The target is an AbiV family abortive infection protein from Cupriavidus. The site is a mostly helical surface where small alanines and larger hydrophobic side chains lie among polar and charged ones.

The target's sequence is: MSNDFLSRSAELHSAAVACIGQSKPGNHLRIGPAYQCALMSVEHAAGAVALVTFRMPNAAMALFRPQFETLVRGVWLLEAANEKWVRHYHEPLTEESVRAADKAPSVKGMFDELLALEDPRAKGIVAHLDEYRVQSIRAMNSFTHGGMHPMSRSGAGYPLDLIENVVRRANGLVCYAAQMAALVSTNPQANMVPVRKLNEDFRDCLPPHKGVG

The starting design is a 73-residue minibinder: MTIKQFKEAIKAAVRSKGLTAEEIAILILLLYPAQGKPIDEKKRKKAKEIGKEILEKVEAGEDDDLDEIDLLD

Computed backbone of the complex, before any changes:
Amino acid sequence: MSNDFLSRSAELHSAAVACIGQSKPGNHLRIGPAYQCALMSVEHAAGAVALVTFRMPNAAMALFRPQFETLVRGVWLLEAANEKWVRHYHEPLTEESVRAADKAPSVKGMFDELLALEDPRAKGIVAHLDEYRVQSIRAMNSFTHGGMHPMSRSGAGYPLDLIENVVRRANGLVCYAAQMAALVSTNPQANMVPVRKLNEDFRDCLPPHKGVG
Amino acid sequence: MTIKQFKEAIKAAVRSKGLTAEEIAILILLLYPAQGKPIDEKKRKKAKEIGKEILEKVEAGEDDDLDEIDLLD
């Protein structure tokens, strides 16, 4: 993994945050919570890349699952969640509201609800998330079987190629978060222009697929 | 996090972890509080220059002068 790759990733993250910030969310009850999930997902990804840069890759690896799960939750709140869950995100934090939130579906449950949707836009976003999930499993299996590093016995940490592949996929999810924010904005047509430019300009640090299902 | 706190964190990381100028630039791009603005070539190049300046000052023992270094605006 080269310093150029991490530098390009950081530039992508910065540009994506700018795209999200310019994508002013609409007023619909579902949009605010979904928009906040996109921001939190990107924050996890940025934290992970920063930890890799600090040479703390074991800590960084713990952030990619929350990144994915937060984005899944955002899409679920936008497209599938029962309205009571959406309204819950607008309530003040109390012991009662926190306990009620603990009864929300698992990420697997959210994902199953999303897979059942008929809306073509939702299907497209869900397909991208599913591809990420499958490819993340496949990448880990590939490193285990074909490039096993003796780090489990030595405590040396993860192979650099594994870390790069995980970060590359995380960068793809960052672009998906920016896309979601643009699509729920007051001007989706205009705000998708810089998002598409992210995918074009940063292909060198993105997965080989644009996430089109 | 304030700009001063961010500079102190970078200084400490250079001392303890031996960060390169490029790694410092990466952290500036990711963690600087004003990073919500669009990144262009000028800002990216400025982050690399700032990273080099920080590293040179810390290696020379002049790291008390980091307050004089402008970060991305």

All structures and outcomes here are model predictions, and experiments might tell a different story.

At the start, the binder's second helix lays Ile26, Leu27 and Leu30 across a patch that includes the target's Leu6, Ala10, Ala50, Thr53 and Phe54. The flanking loops reach the target's Arg55, Ser14 and Ala18. Each trial makes script-chosen substitutions in the baseline, the best design so far, and they carry forward only if the prediction improves.

The first trial changes Lys17 to Ser in helix 1, where the lysine's backbone hydrogen bonds to the target's Arg55. Predicted binding holds about steady, so the baseline stays. Serine makes the same bond, probably because it needs no particular side chain.

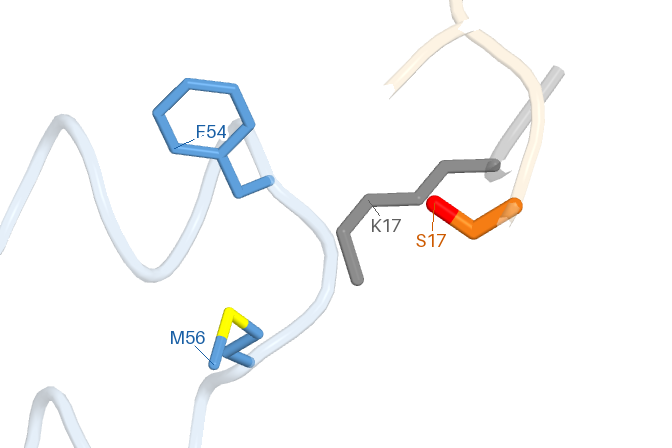
Lys17 to Ser near the target's Phe54 and Met56, with the old side chain gray, the new one orange and target residues blue. Each close-up shows one of several predicted models, with close polar atoms joined by dashes; some don't hold up in repeat predictions, and the text doesn't count them.

Leu27 to Ala shortens a helix 2 side chain resting on the target's Ala50, Thr53 and Phe54. The modelled interaction is essentially unchanged, and leucine stays. Alanine reaches only Phe54, but the binder's Leu19 settles against that ring too, which may compensate.

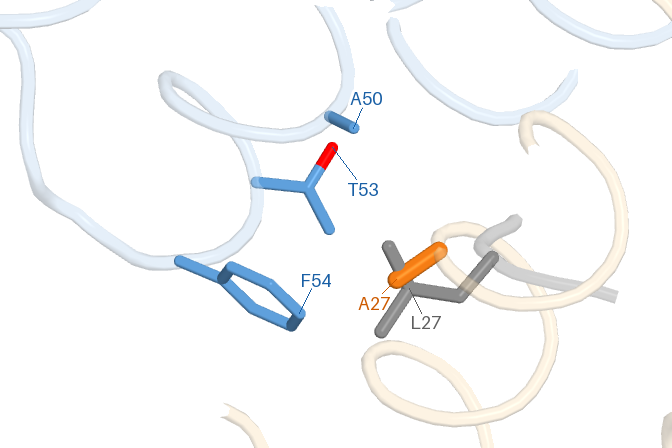
Leu27 to Ala, with the target's Ala50, Thr53 and Phe54.

The next trial pairs Leu30 to Trp with Lys37 to Leu. Leu30, in helix 2, sits among the target's Ala10, His13, Ala46, Val49 and Ala50, while Lys37, in a loop, grazes its Ala18. The pair comes out behind in the prediction, with no reliable binding pose. Tryptophan may be too bulky here, though its effect is not isolated.

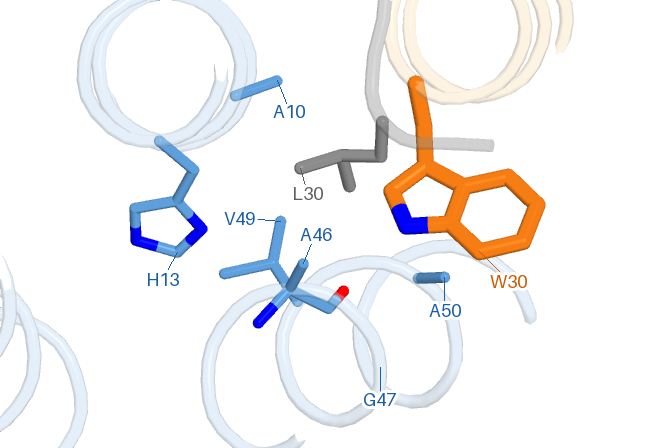
Leu30 to Trp among the target's Ala10, His13, Ala46, Val49 and Ala50.

Glu23 to His and Leu29 to Asn both alter helix 2. Glu23 lies against the target's Thr53 and forms a salt bridge with its Arg55, and Leu29 touches its Ala10. Together they are predicted to diminish binding. The binder's placement becomes uncertain, perhaps from losing a negative charge, a hydrophobic contact or both.

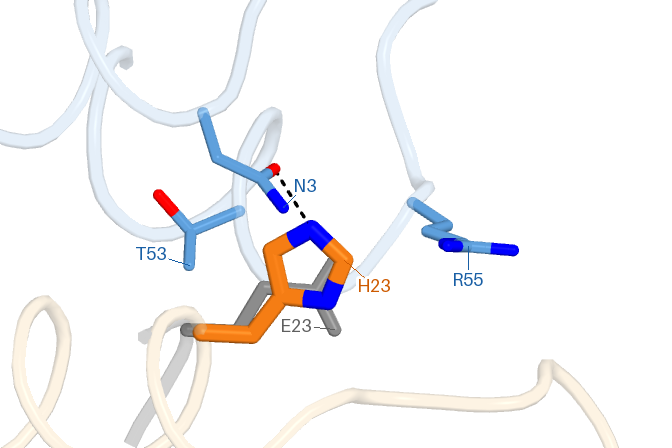
Glu23 to His, with the target's Asn3, Thr53 and Arg55.

Thr20 to Trp and Lys37 to Tyr replace loop residues that only brush the target, the first at Asn3 and Arg55, the second at Ala18. The modelled interaction gets weaker. No dependable pose emerges, and those faint original contacts do little to explain why.

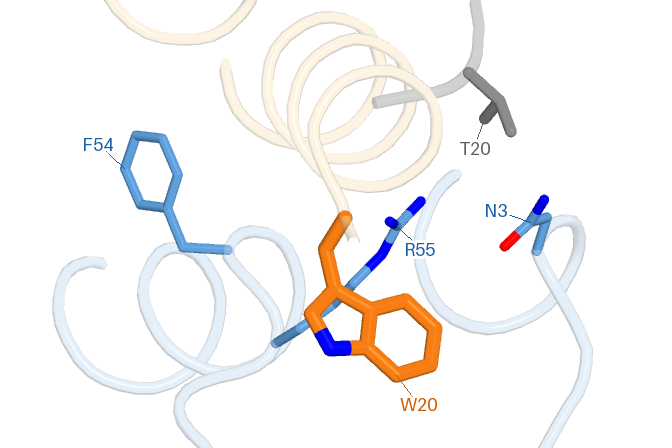
Thr20 to Trp, overlaid on the baseline's pose, near the target's Asn3, Phe54 and Arg55.

Ile26 to Leu moves the branch point of a helix 2 side chain that meets the target's Leu6, Ser7 and Thr53. This is predicted to diminish binding, and leaves the pose in doubt. Since the two residues match in size and are both hydrophobic, shape probably matters here.

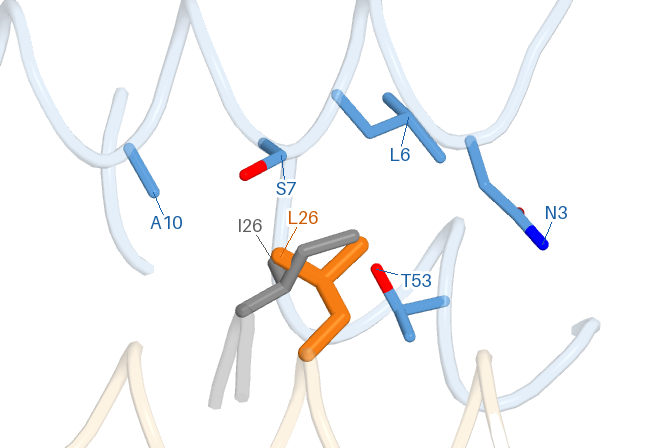
Ile26 to Leu, with the target's Asn3, Leu6, Ser7, Ala10 and Thr53.

Ile10 to Val, in helix 1, comes with Arg44 to Lys, in helix 3. Ile10 has no lasting target contact, while Arg44 forms a salt bridge with the target's Glu11. The modelled interaction gets stronger, and both substitutions enter the baseline. Lysine keeps the positive charge and the bridge, Val10 grazes the target's Phe54, and the binder's Leu19 rests against that ring. A better fit around Phe54 may help, but neither substitution can claim the credit alone.

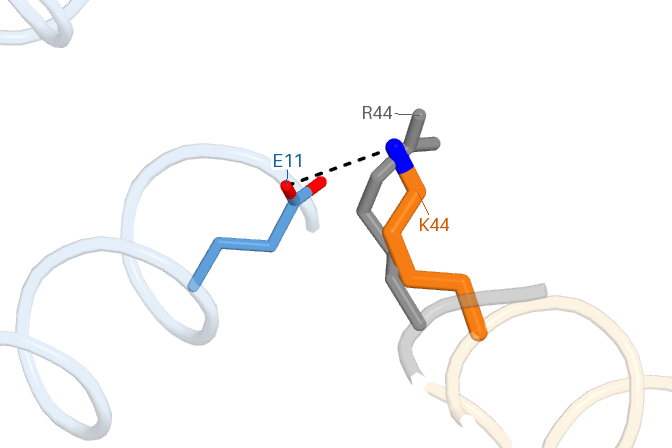
Arg44 to Lys beside the target's Glu11.

Next come Ala12 to Ser, at a helix 1 position with no regular target partner, and Leu30 to Val, facing the target's Ala10, His13, Ala46, Val49 and Ala50. The pair is predicted to boost binding and is carried forward. Valine retains Ala46 and Ala50, while the binder's Lys37 gains a backbone hydrogen bond to the target's Ser14, and its Pro38 rests on the target's Ala15 and Ala18. A smaller residue 30 might let that loop settle closer, although Ser12 could also contribute.

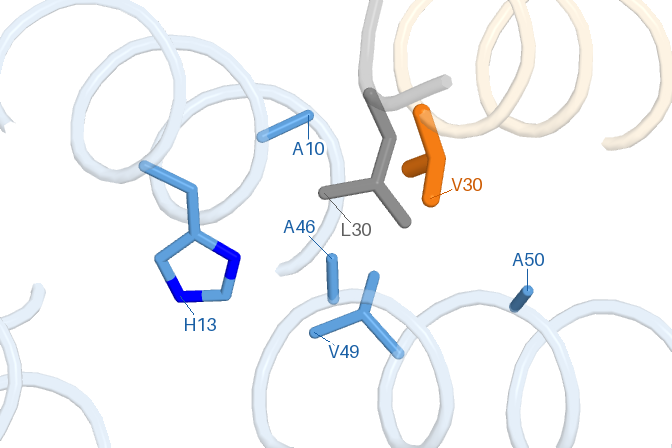
Leu30 to Val, with the target's Ala10, His13, Ala46, Val49 and Ala50.

Leu27 to Ser and Pro38 to His change the leucine lying on the target's Ala50, Thr53 and Phe54 and the proline on its Ala15 and Ala18. The variant comes out far behind in the prediction, with no clear placement. Both put polar groups against largely nonpolar surface, a likely cost.

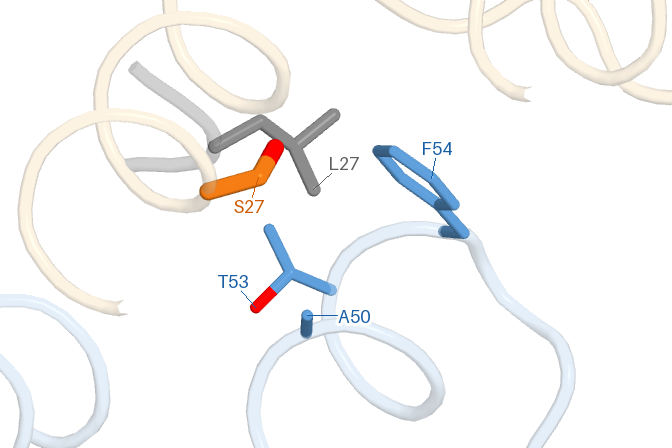
Leu27 to Ser, with the target's Ala50, Thr53 and Phe54.

Val10 to Ile restores a starting residue, alongside Gly36 to Asp in the loop. In this baseline Val10 has no consistent contact, and Gly36 skims the target's Ala18. The modelled interaction gets weaker. Isoleucine now leans on the target's Phe54 and aspartate still skims Ala18, so the contacts do not explain the loss.

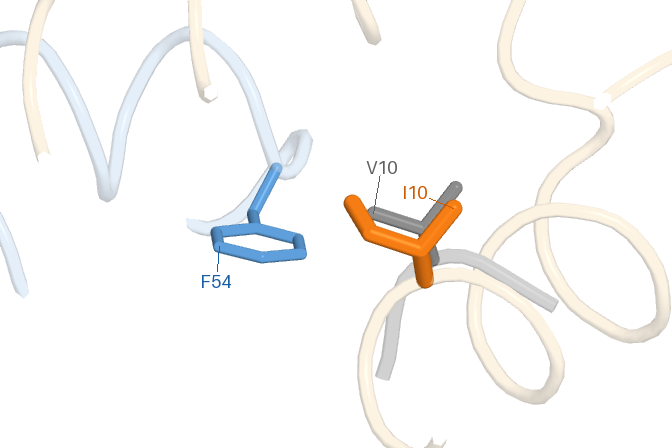
Val10 to Ile beside the target's Phe54.

Gly18 to Asp and Pro38 to Glu put acids in both loops. The glycine's backbone hydrogen bonds to the target's Arg55, and the proline covers its Ala15 and Ala18. The substitutions are predicted to diminish binding sharply, leaving no trustworthy pose. Glycine and proline have unusual backbone preferences, so either replacement could reshape a loop.

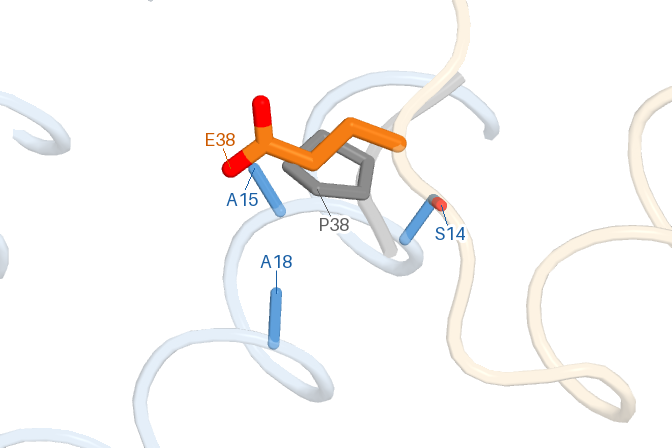
Pro38 to Glu, with the target's Ser14, Ala15 and Ala18.

Another trial combines Glu23 to Tyr, at the salt bridge to the target's Arg55, with Pro38 to Asn, over its Ala15 and Ala18. The modelled interaction gets much weaker, and the pose is unresolved. Tyrosine lacks the charge for the bridge and asparagine lacks proline's nonpolar ring, and either could matter.

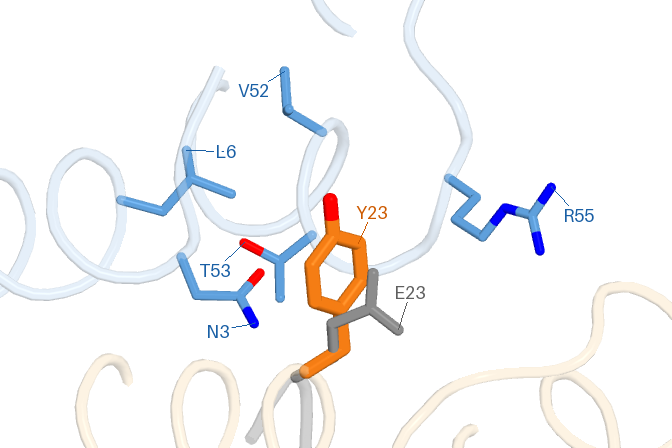
Glu23 to Tyr, with the target's Asn3, Leu6, Val52, Thr53 and Arg55.

Val30 to Pro changes only the helix 2 residue touching the target's Ala46 and Ala50. It comes out far behind in the prediction and cannot be placed with confidence. Proline is close to valine in size but has no backbone NH to donate a hydrogen bond, so it probably disturbs the helix.

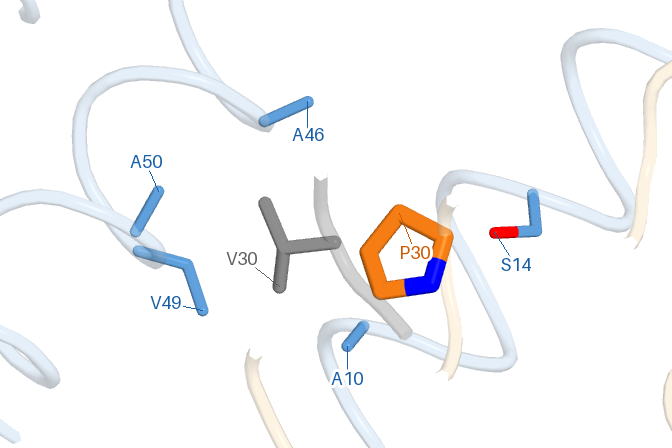
Val30 to Pro, with the target's Ala10, Ser14, Ala46, Val49 and Ala50.

Pro38 to Thr alters the loop contact with the target's Ala15 and Ala18 on its own. The modelled interaction gets weaker. Threonine loses both alanines and just brushes the target's Ser14, suggesting that proline's compact ring, or the loop shape it imposes, suits this spot.

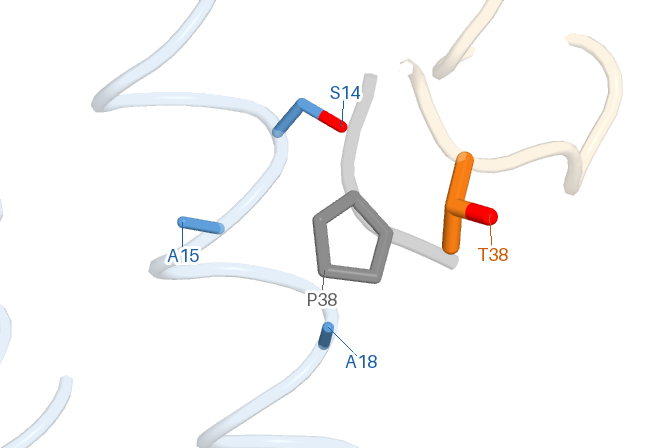
Pro38 to Thr, with the target's Ser14, Ala15 and Ala18.

Leu19 to Ala trims a loop residue in only glancing contact with the target's Thr53, Phe54 and Arg55. It is predicted to diminish binding greatly, and no convincing pose remains. Such light contacts do not account for the drop, but leucine may brace the binder's own loop.

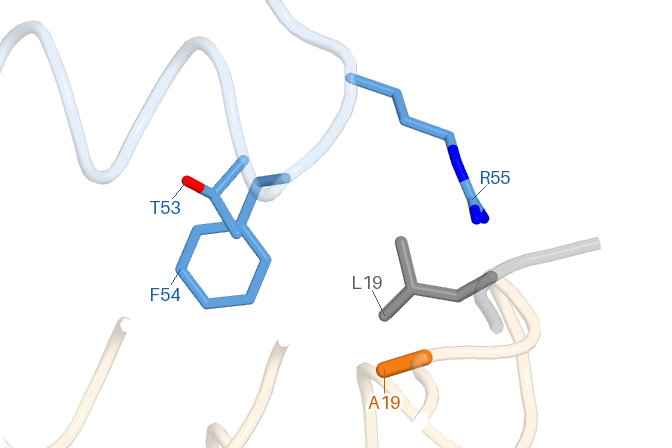
Leu19 to Ala, with the target's Thr53, Phe54 and Arg55.

Glu23 to Trp and Lys37 to Val replace the salt bridge partner of the target's Arg55 and a residue with a backbone hydrogen bond to its Ser14. In the prediction, this pair comes out far behind, with an uncertain pose. Loss of charge is a plausible cause shared by the histidine, tyrosine and tryptophan variants at position 23, though each carries a second substitution.

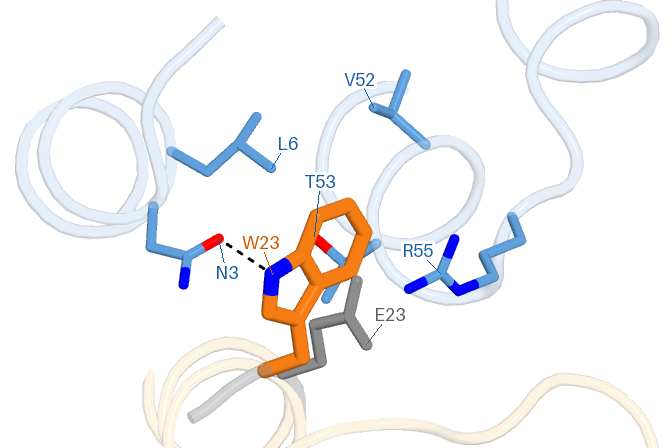
Glu23 to Trp, with the target's Asn3, Leu6, Val52, Thr53 and Arg55.

Tyr32 to Phe removes the hydroxyl from a loop residue with no sustained target contact. It comes out ahead in the prediction and joins the baseline. Phenylalanine also stays off the target, but the binder's Leu31 now meets the target's Ala50, and its Ile39 the target's Ala10. The benefit may be indirect, through how the loop sits.

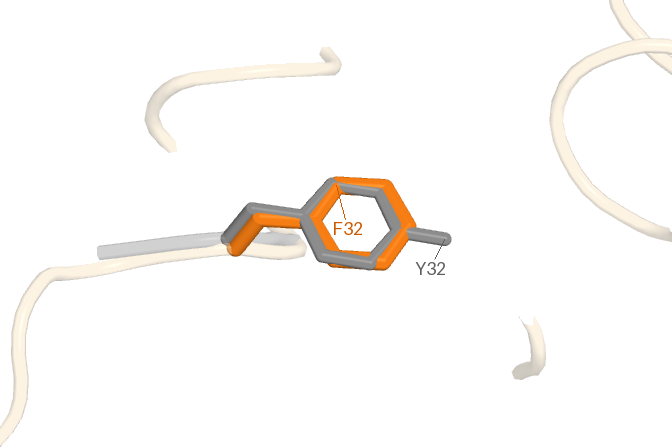
Tyr32 to Phe, with no target residue near enough to draw.

Ile3 to Pro, in helix 1, and Lys43 to Glu, in helix 3, change residues that do not steadily engage the target. Together they are predicted to boost binding, and both are kept. Neither new residue makes a lasting contact, and the binder's Ile39 leaves the target's Ala10, so the interface offers no explanation. Proline and glutamate often suit the beginnings of helices, which might help the fold.

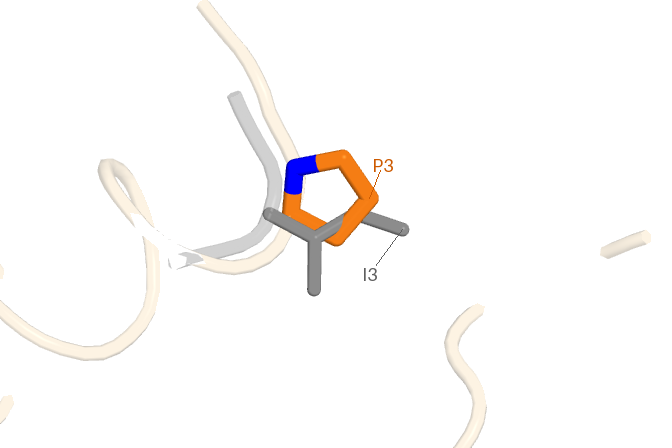
Ile3 to Pro, with no target residue close enough to show.

That baseline is the best design overall, far ahead of the start in the prediction and with a confidently modelled interface. It carries Ile3 to Pro, Ile10 to Val, Ala12 to Ser, Leu30 to Val, Tyr32 to Phe, Lys43 to Glu and Arg44 to Lys.

Its sequence is: MTPKQFKEAVKSAVRSKGLTAEEIAILILVLFPAQGKPIDEKEKKKAKEIGKEILEKVEAGEDDDLDEIDLLD

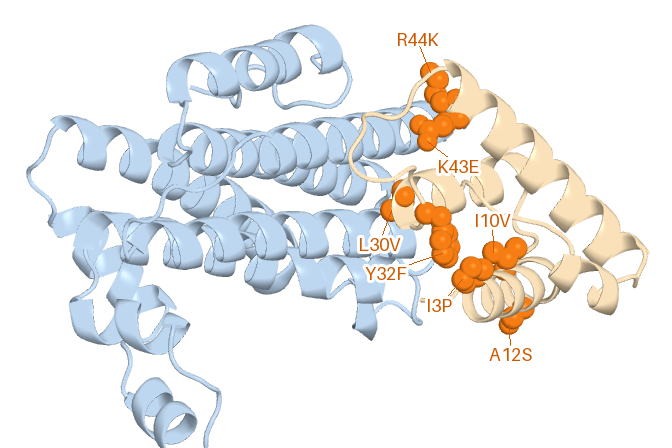
The final complex, with the target pale blue, the binder pale orange and side chains that differ from the start as orange spheres.

For this target, the predictions favor a helix with a hydrophobic face of moderate bulk. The binder's Ile26 fits the target's Leu6, Ser7 and Thr53, and is preferred over leucine. Its Leu27, Val30 and Leu31 gather around the target's Ala50, with alanine tolerated at 27, while its Ala9, Val10 and Ala13 meet the target's Phe54. In the binder's loops, the predictions favor Pro38 over the alanine patch, leucine at 19 and phenylalanine at 32.

Around that core, the favored designs offer complementary charges: an acid at binder position 23 for the target's Arg55, and a base at 44 for its Glu11. Backbone hydrogen bonds link binder positions 17 and 18 to Arg55, and 37 and 39 to the target's Ser14. The clearest things to avoid are proline at 30, shrinking Leu19 and replacing Pro38. Paired substitutions also argue, less firmly, against tryptophan at 30, serine at 27 and giving up Gly18, Glu23 or Lys37.